# Side-chain changes in a minibinder against a DUF4174 protein

The target is a DUF4174 domain-containing protein from the Bacteroidota/Chlorobiota group.

Target sequence: MKTLLLLFITIFAITMNAHSQDLSSHQWEDRLILILTDDTSSNIYQKQIEELHSDQEGLEDRKLVIYTILPNQIKRNDIENSGWIQSGNLYSKYKKSEGSFEILLIGLDGGVKLRQSKFLSNEDLFGRIDQMPMRRNELRNRGDGT

Starting binder: MEELKKMFSKATFEQLPKFMKVLQRKYPDAHAEVMKAQGGREFDYENLEIKDPEVLRQMKEVAEEVMG

Co-folded model of the target and the binder:
């Protein structure tokens, strides 16, 4: 019994790790902000997170989900108490610059709509999103205020 | 294509993304054709032209399921 239980726990843990590394479930559900960095203690990273979190309503209204992606780990930053999980190849897949910081906007279609290696203000982020066809349709069809 | 555009113009803000998600799940080749027709830009039904009758039929089926 004890040996069988230990084997069962080991198999369960292995299978859980096999399911962690796919952002494709967000396609046609959410827009994504991907923050690609190797240094979460840097001023640029900390200020970027503070900027994004300063307008939670603006994030939610635009269906934005935020991920921080390290070379080996990823976590959601749009919800409290999110933990780190293994990032697989996501860092190498999305990171194009050699610097320690890059930020991407991923549209509902899964395509990269903005990529830069410098701080991205909410004004610029929201302004970019608000020009997109599906965002304009969301605003047009929101309700009676039009 | 005109009938589809009328359906899309009445869609709530949740129904257009849902249409694309359901299309991708049920008819992935049709979804790929729509994505190709958009040229890598975000879905913009007012400027979308699909001529393949089978793709149009599949899009209509999904639109009726999601928006009907």
């Amino acid at each position: 019994m004890k040996t069988l239980l230990l084997l069962f726990i080991t198999i369960f843990a292995i299978t859980m790790n096999a399911h962690s590394q796919d952002l494709s479930s967000h396609q046609w559900e959410d827009r994504l902000i991907l923050i690609l960095t190797d240094d979460t203690s840097s001023n640029i990273y900390q200020k970027q997170i503070e900027e994004l979190h300063s307008d939670q309503e603006g994030l939610e209204d635009r269906k934005l989900v935020i991920y921080t992606i390290l070379p080996n780990q990823i976590k959601r930053n749009d919800i409290e108490n999110s933990g780190w999980i293994q990032s697989g190849n996501l860092y190498s897949k999305y990171k194009k610059s050699e610097g320690s910081f890059e930020i991407l906007l991923i549209g509902l279609d899964g395509g990269v709509k903005l990529r830069q290696s410098k701080f991205l203000s909410n004004e610029d982020l929201f302004g970019r999103i608000d020009q997109m066809p599906m965002r304009r349709n969301e605003l047009r069809n929101r309700g009676d205020g039009t | 294509m005109e009938e589809l555009k009328k359906m899309f113009s009445k869609a709530t803000f949740e129904q257009l993304p849902k249409f694309m998600k359901v299309l991708q799940r049920k008819y992935p080749d049709a979804h790929a054709e729509v994505m190709k027709a958009q040229g890598g830009r975000e879905f913009d039904y007012e400027n979308l032209e699909i001529k393949d009758p089978e793709v149009l039929r599949q899009m209509k089926e999904v639109a009726e399921e999601v928006m009907g």

All structures and binding effects here come from computation, not experiment.

## The binder's second helix and target Trp28

Is predicted binding preserved when the starting design, the first reference, takes p.Met20Tyr? No, it is reduced. Met20, in the binder's second helix, rests against target Trp28, whereas the tyrosine variant has no reliable docking position. A rigid ring may fit poorly where a flexible chain can adapt.

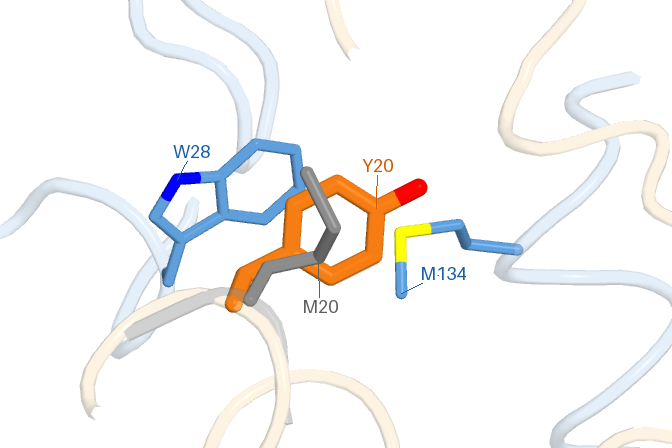
p.Met20Tyr, overlaid on the reference pose near target Trp28 and Met134, with the old side chain gray, the new one orange and target residues blue. Only one of the repeated predictions is pictured each time, with dashes for its possible hydrogen bonds; some don't hold up in repeat predictions, and the text doesn't count them.

Do p.Met20His and p.Glu46Gly together strengthen or weaken the modelled complex? They weaken it, and the binder's placement becomes uncertain. Histidine replaces a nonpolar partner of target Trp28, while glycine removes the loop side chain that forms a salt bridge with target Arg140. Either loss could be responsible.

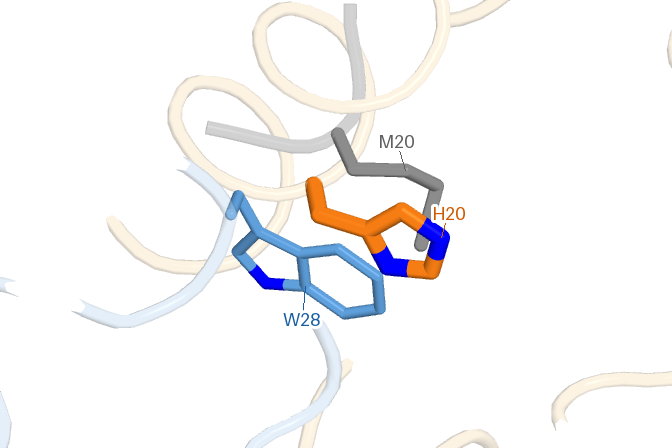
p.Met20His beside target Trp28.

Is the binder improved by p.Phe8Glu with p.Phe43Asn? It appears not; predicted binding worsens sharply, with no dependable pose. Phe8, in the first helix, only grazes target Asn137, but loop residue Phe43 covers target Trp28 and Met134. Losing that cover is a plausible cause, though a charge at position 8 could also disturb the fold.

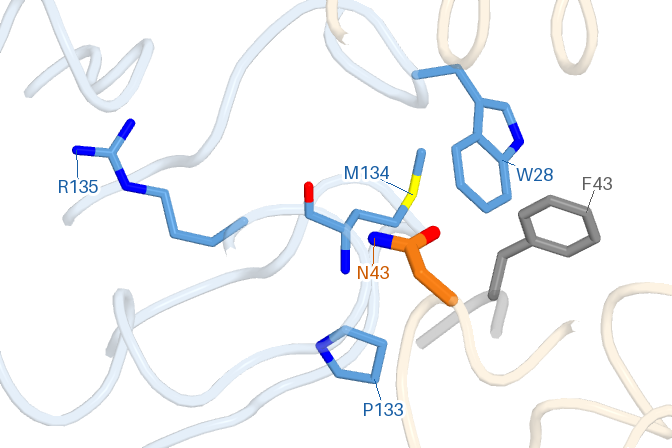
p.Phe43Asn, overlaid on the reference pose with target Trp28, Pro133, Met134 and Arg135.

Can we say that p.Met20Lys with p.His31Ile raises predicted binding? We cannot; the pair lowers it greatly and leaves the docking unresolved. Both positions meet target Trp28 in the reference. Lysine brings charge to a nonpolar contact, and isoleucine cannot make the hydrogen bond supplied by His31 in the binder's third helix.

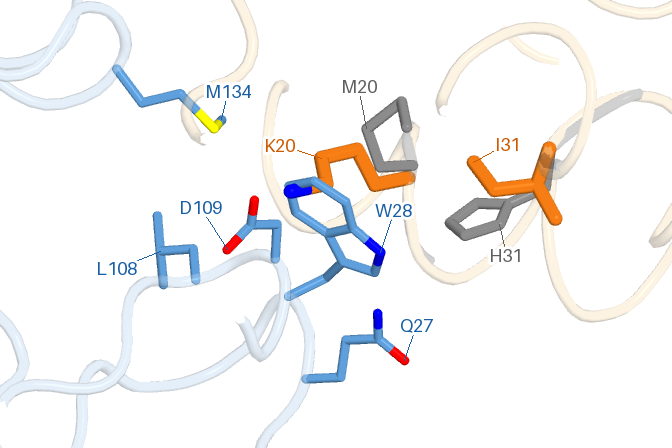
p.Met20Lys and p.His31Ile, overlaid on the reference pose with target Gln27, Trp28, Leu108, Asp109 and Met134.

Can p.Met20Phe be adopted without fear of losing binding? No, predicted binding drops, and no convincing pose replaces the one with Met20 against target Trp28. Phenylalanine lacks tyrosine's hydroxyl yet also loses ground, suggesting that shape matters here as well as hydrophobicity. The starting design remains the reference.

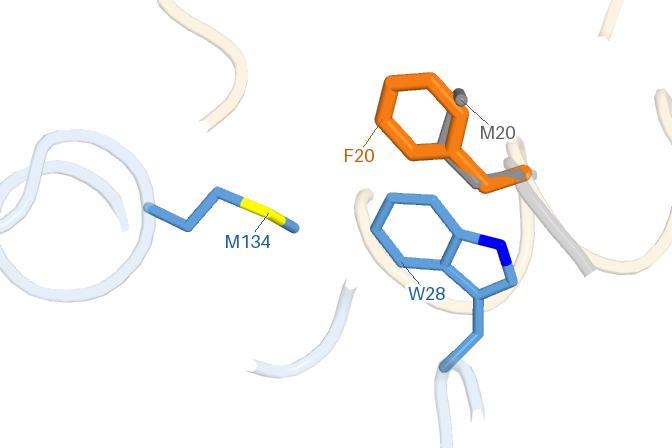
p.Met20Phe near target Trp28 and Met134.

## The surface around target Met134

Is predicted binding up, down or flat after p.Pro17Leu with p.Asp44Asn? Up, and both changes enter the reference. In the second helix, Pro17 packs against target Met134 alone, while leucine also reaches target Trp28 and Leu108. Loop position 44 touches target Pro133 before and after.

Binder Phe13 gains contact with target Leu108 and Met134, plus a backbone hydrogen bond to target Asn141, although binder Phe43 loses Met134. Fuller coverage of this nonpolar patch likely helps, but the step does not separate the two changes.

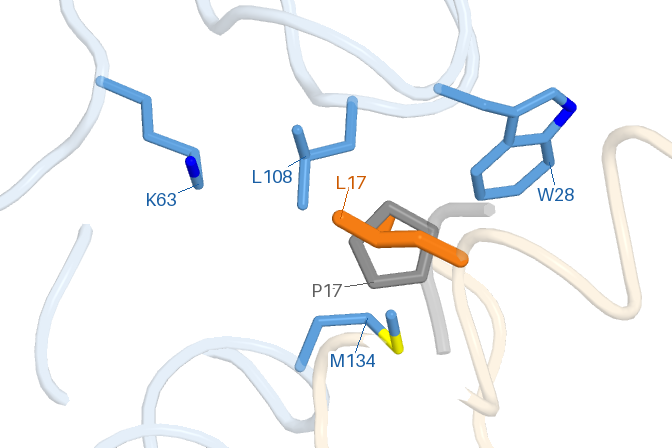
p.Pro17Leu among target Trp28, Lys63, Leu108 and Met134.

Is predicted binding preserved in the p.Thr12Pro variant? Yes, essentially, and the reference stands. Thr12, in the loop before the second helix, brushes target Asn137 and Asn141; proline brushes only the latter. Binder Leu16 also loses contact with target Met134, at no evident cost.

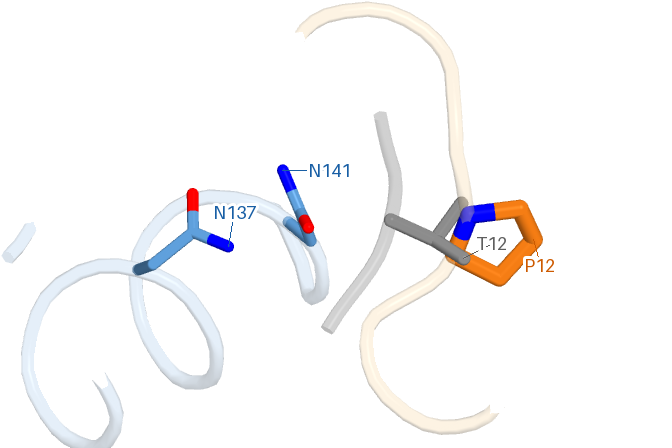
p.Thr12Pro beside target Asn137 and Asn141.

Do p.Phe13Asn and p.Phe43Thr strengthen or weaken the modelled complex? They weaken it severely, leaving no trustworthy pose. Phe13, in the second helix, lies against target Lys63, Leu108, Met134 and Glu138, and Phe43 against target Trp28. Small polar side chains probably cannot replace so much buried surface, though each ring's share is unknown.

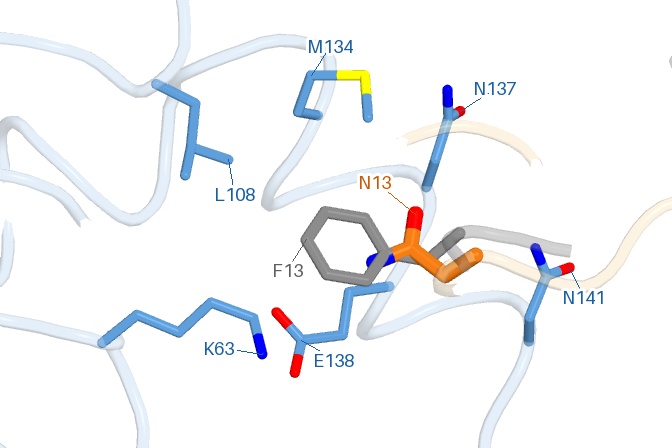
p.Phe13Asn with target Lys63, Leu108, Met134, Asn137, Glu138 and Asn141.

Is the binder improved by p.Glu42Lys with p.Asn44Met? It appears not; predicted binding falls steeply and the docking becomes uncertain. Loop residue Glu42 lies along target Met132, Pro133 and Met134 and hydrogen-bonds to the Met134 backbone, while Asn44 touches Pro133. Lysine cannot accept that bond and may be repelled by target Arg31, which pairs with Glu42 in the starting design. The bulkier methionine could contribute too.

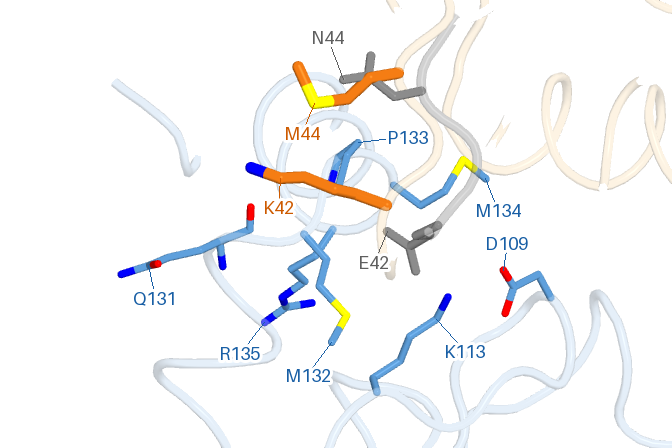
p.Glu42Lys and p.Asn44Met, overlaid on the reference pose with target Asp109, Lys113 and Gln131 through Arg135.

## The binder's helices and the loop after the third

Can we say that p.Ser9Lys with p.His31Tyr raises predicted binding? We can, and both are carried forward. His31 hydrogen-bonds to target Trp28; tyrosine keeps that bond, adds one to target Gln27 and packs against the tryptophan, although binder Phe43 loses its Trp28 contact. In the first helix, Ser9 has no lasting target contact and lysine merely skims target Arg140. Tyrosine therefore seems the likelier contributor, without being tested alone.

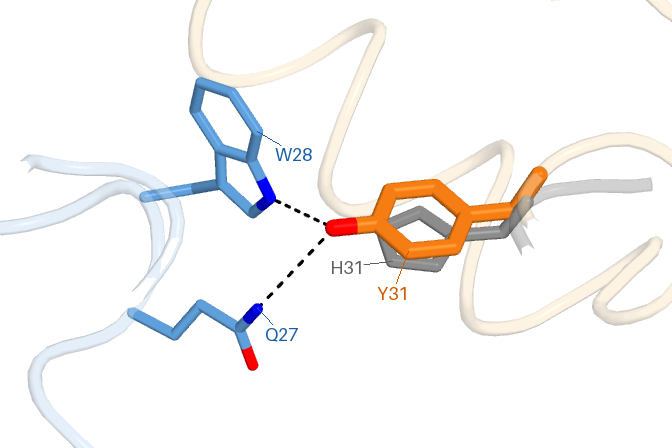
p.His31Tyr beside target Gln27 and Trp28.

Can p.Glu42Gln be adopted without fear of losing binding? No, a large drop is predicted. Glutamine still touches target Met134 but loses the hydrogen bond to its backbone and the packing on target Met132 and Pro133. Binder Leu16 also leaves target Asn137. Since the two side chains are nearly the same size, the negative charge seems important, consistent with the earlier lysine variant.

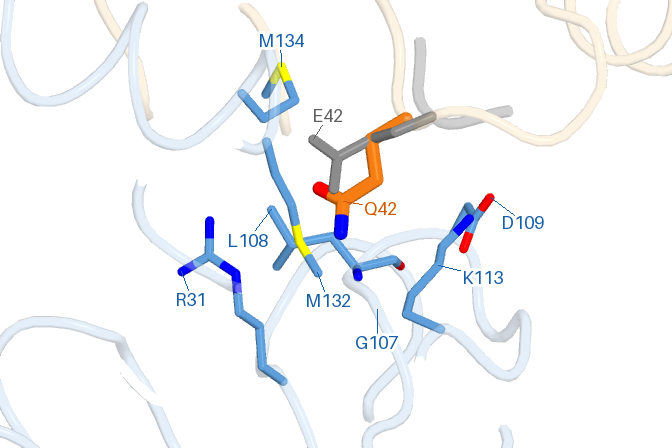
p.Glu42Gln with target Arg31, Gly107, Leu108, Asp109, Lys113, Met132 and Met134.

Is predicted binding up, down or flat after p.Leu17Phe with p.Met35Arg? Far down, with no settled pose. Leu17 fits among target Trp28, Leu108 and Met134, where a ring may be too bulky. Met35, in the third helix, touches target Asp109. Arginine might in principle pair with that acid, but this combination shows no benefit and cannot tell us which change is costly.

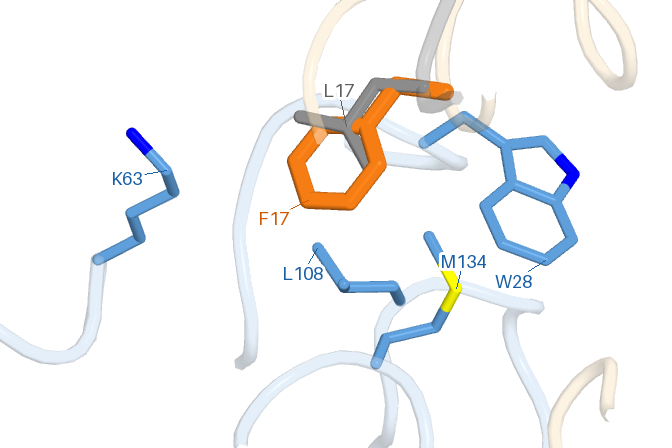
p.Leu17Phe among target Trp28, Lys63, Leu108 and Met134.

Is predicted binding preserved in the p.Tyr31Ile variant? No, it is reduced. Tyrosine's hydrogen bonds to target Gln27 and Trp28 and its packing on Trp28 all disappear, and isoleucine makes no stable contact. A new hydrogen bond from binder Gln24 to Trp28 does not compensate. The position seems to need reach and a polar group, which histidine and tyrosine both offer.

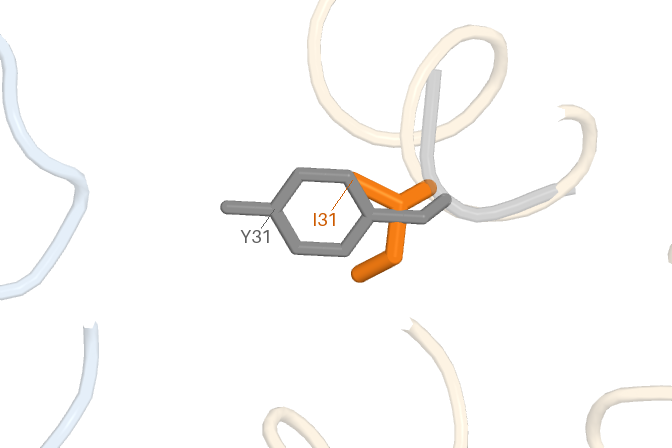
p.Tyr31Ile, with the reference binder overlaid on the variant's pose and no target residue near enough to draw.

Does p.Arg41Pro strengthen or weaken the modelled complex? It strengthens it and joins the reference. Loop residue Arg41 only grazes target Asp109 and Lys113, whereas proline nestles against target Lys113, Met132 and Pro133.

Binder Glu42 trades its Pro133 contact and Met134 backbone bond for a salt bridge with target Arg31 and packing on target Gly107. The backbone bond to target Asn141 passes from binder Phe13 to Ala11. Proline may help by stiffening the loop and removing a positive charge near Lys113.

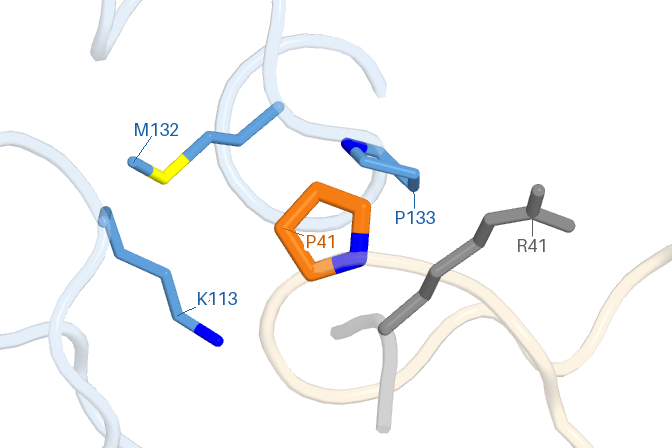
p.Arg41Pro beside target Lys113, Met132 and Pro133.

Is the binder improved by p.Gln38Asn with p.Asn47Lys? It appears so; predicted binding rises, and both changes are kept. Neither loop position holds a steady target contact before or after, so the contacts do not explain the gain.

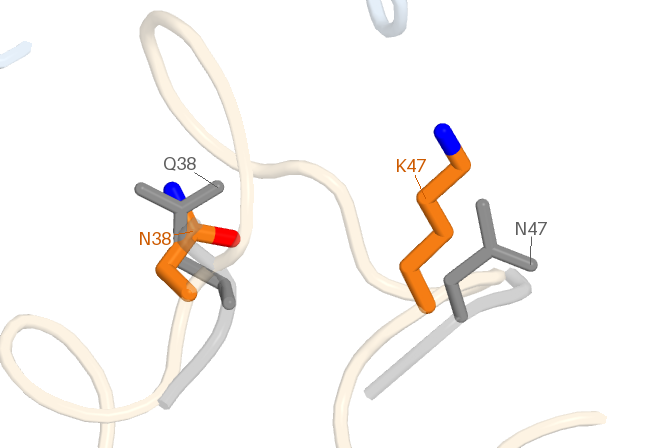
p.Gln38Asn and p.Asn47Lys, with no target residue within drawing range.

Can we say that p.Arg25Lys with p.Asp29Glu raises predicted binding? We cannot; it stays flat, and the reference is unchanged. These binder positions, in the second and third helices, make no lasting target contact in either form, and both changes conserve charge.

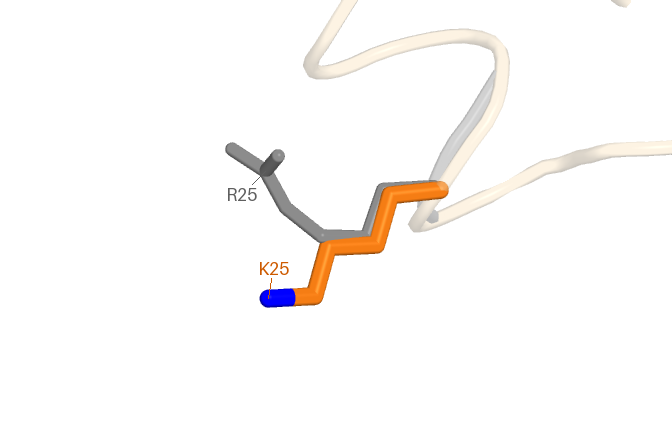
p.Arg25Lys, with no target residue close enough to show.

Can p.Lys51Asp be adopted without fear of losing binding? Yes, predicted binding holds steady, though the reference keeps lysine. Neither side chain at this loop position engages the target consistently, which probably explains why a charge reversal is tolerated.

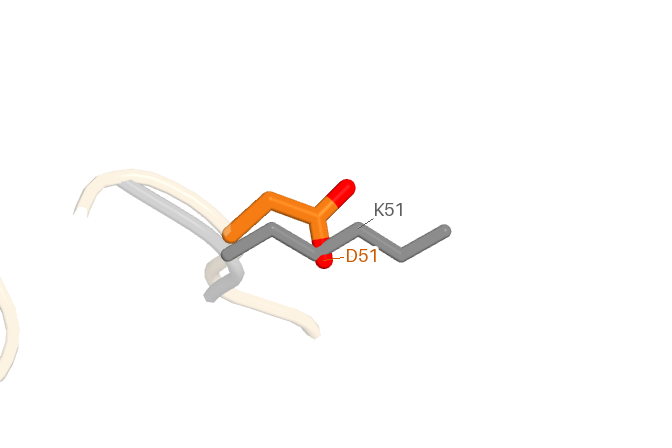
p.Lys51Asp, with no target residue near enough to draw.

Is predicted binding up, down or flat after p.Leu17Gly with p.Pro41Arg? Down, by a wide margin. Leu17 now packs against target Trp28, Lys63, Leu108 and Met134, whereas glycine scarcely reaches Trp28 and Met134. Arginine gives up proline's packing for glancing contact with target Asp109 and Lys113, and binder Glu42 loses a backbone hydrogen bond to Asp109. Undoing the earlier proline gain likely costs something, and glycine may add a cavity and loosen the helix.

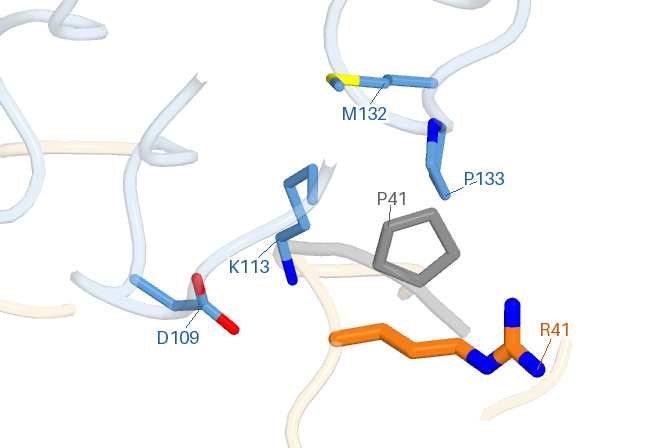
p.Pro41Arg with target Asp109, Lys113, Met132 and Pro133.

Is predicted binding preserved with p.Arg25Lys and p.Lys51Glu? Yes, essentially, and the reference stays. Neither the helix position nor the loop position has a steady target contact before or after, matching their earlier tolerance.

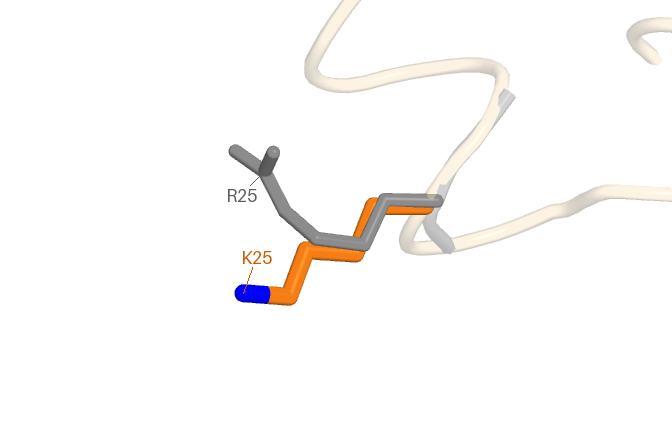
p.Arg25Lys, with no target residue within drawing range.

## What the target wants from a binder

The best design carries p.Ser9Lys, p.Pro17Leu, p.His31Tyr, p.Gln38Asn, p.Arg41Pro, p.Asp44Asn and p.Asn47Lys. It is predicted to bind far better than the starting design, with a confidently modelled interface.

Final binder: MEELKKMFKKATFEQLLKFMKVLQRKYPDAYAEVMKANGGPEFNYEKLEIKDPEVLRQMKEVAEEVMG

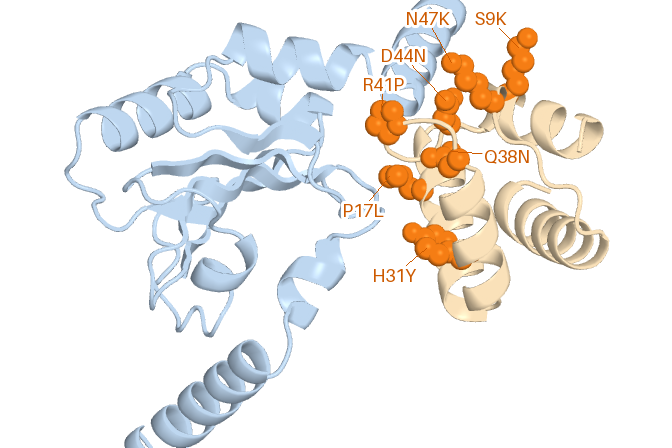
The final complex, with the target pale blue, the binder pale orange and side chains that differ from the start as orange spheres.

The predictions favor well-fitted nonpolar cover over target Trp28, Leu108 and Met134, supplied by binder Phe13, Leu17, Met20 and Phe43. Position 20 does best with flexible methionine, while the evidence for the other three comes from paired changes. At binder position 31, they favor tyrosine, which packs on target Trp28 and hydrogen-bonds to it and to Gln27. In the binder's loop, they favor proline at 41 against target Lys113, Met132 and Pro133, and negatively charged glutamate at 42 facing target Arg31.

Salt bridges from binder Lys21 to target Glu29 and from binder Glu46 to target Arg140 persist, though neither is tested alone. Binder positions 12, 25, 29 and 51 tolerate the changes tried.

The predictions argue against rings at binder position 20, isoleucine at 31, arginine at 41 and loss of the charge at 42. Less directly, they discourage small polar residues at 13 and 43, and either glycine or phenylalanine at 17.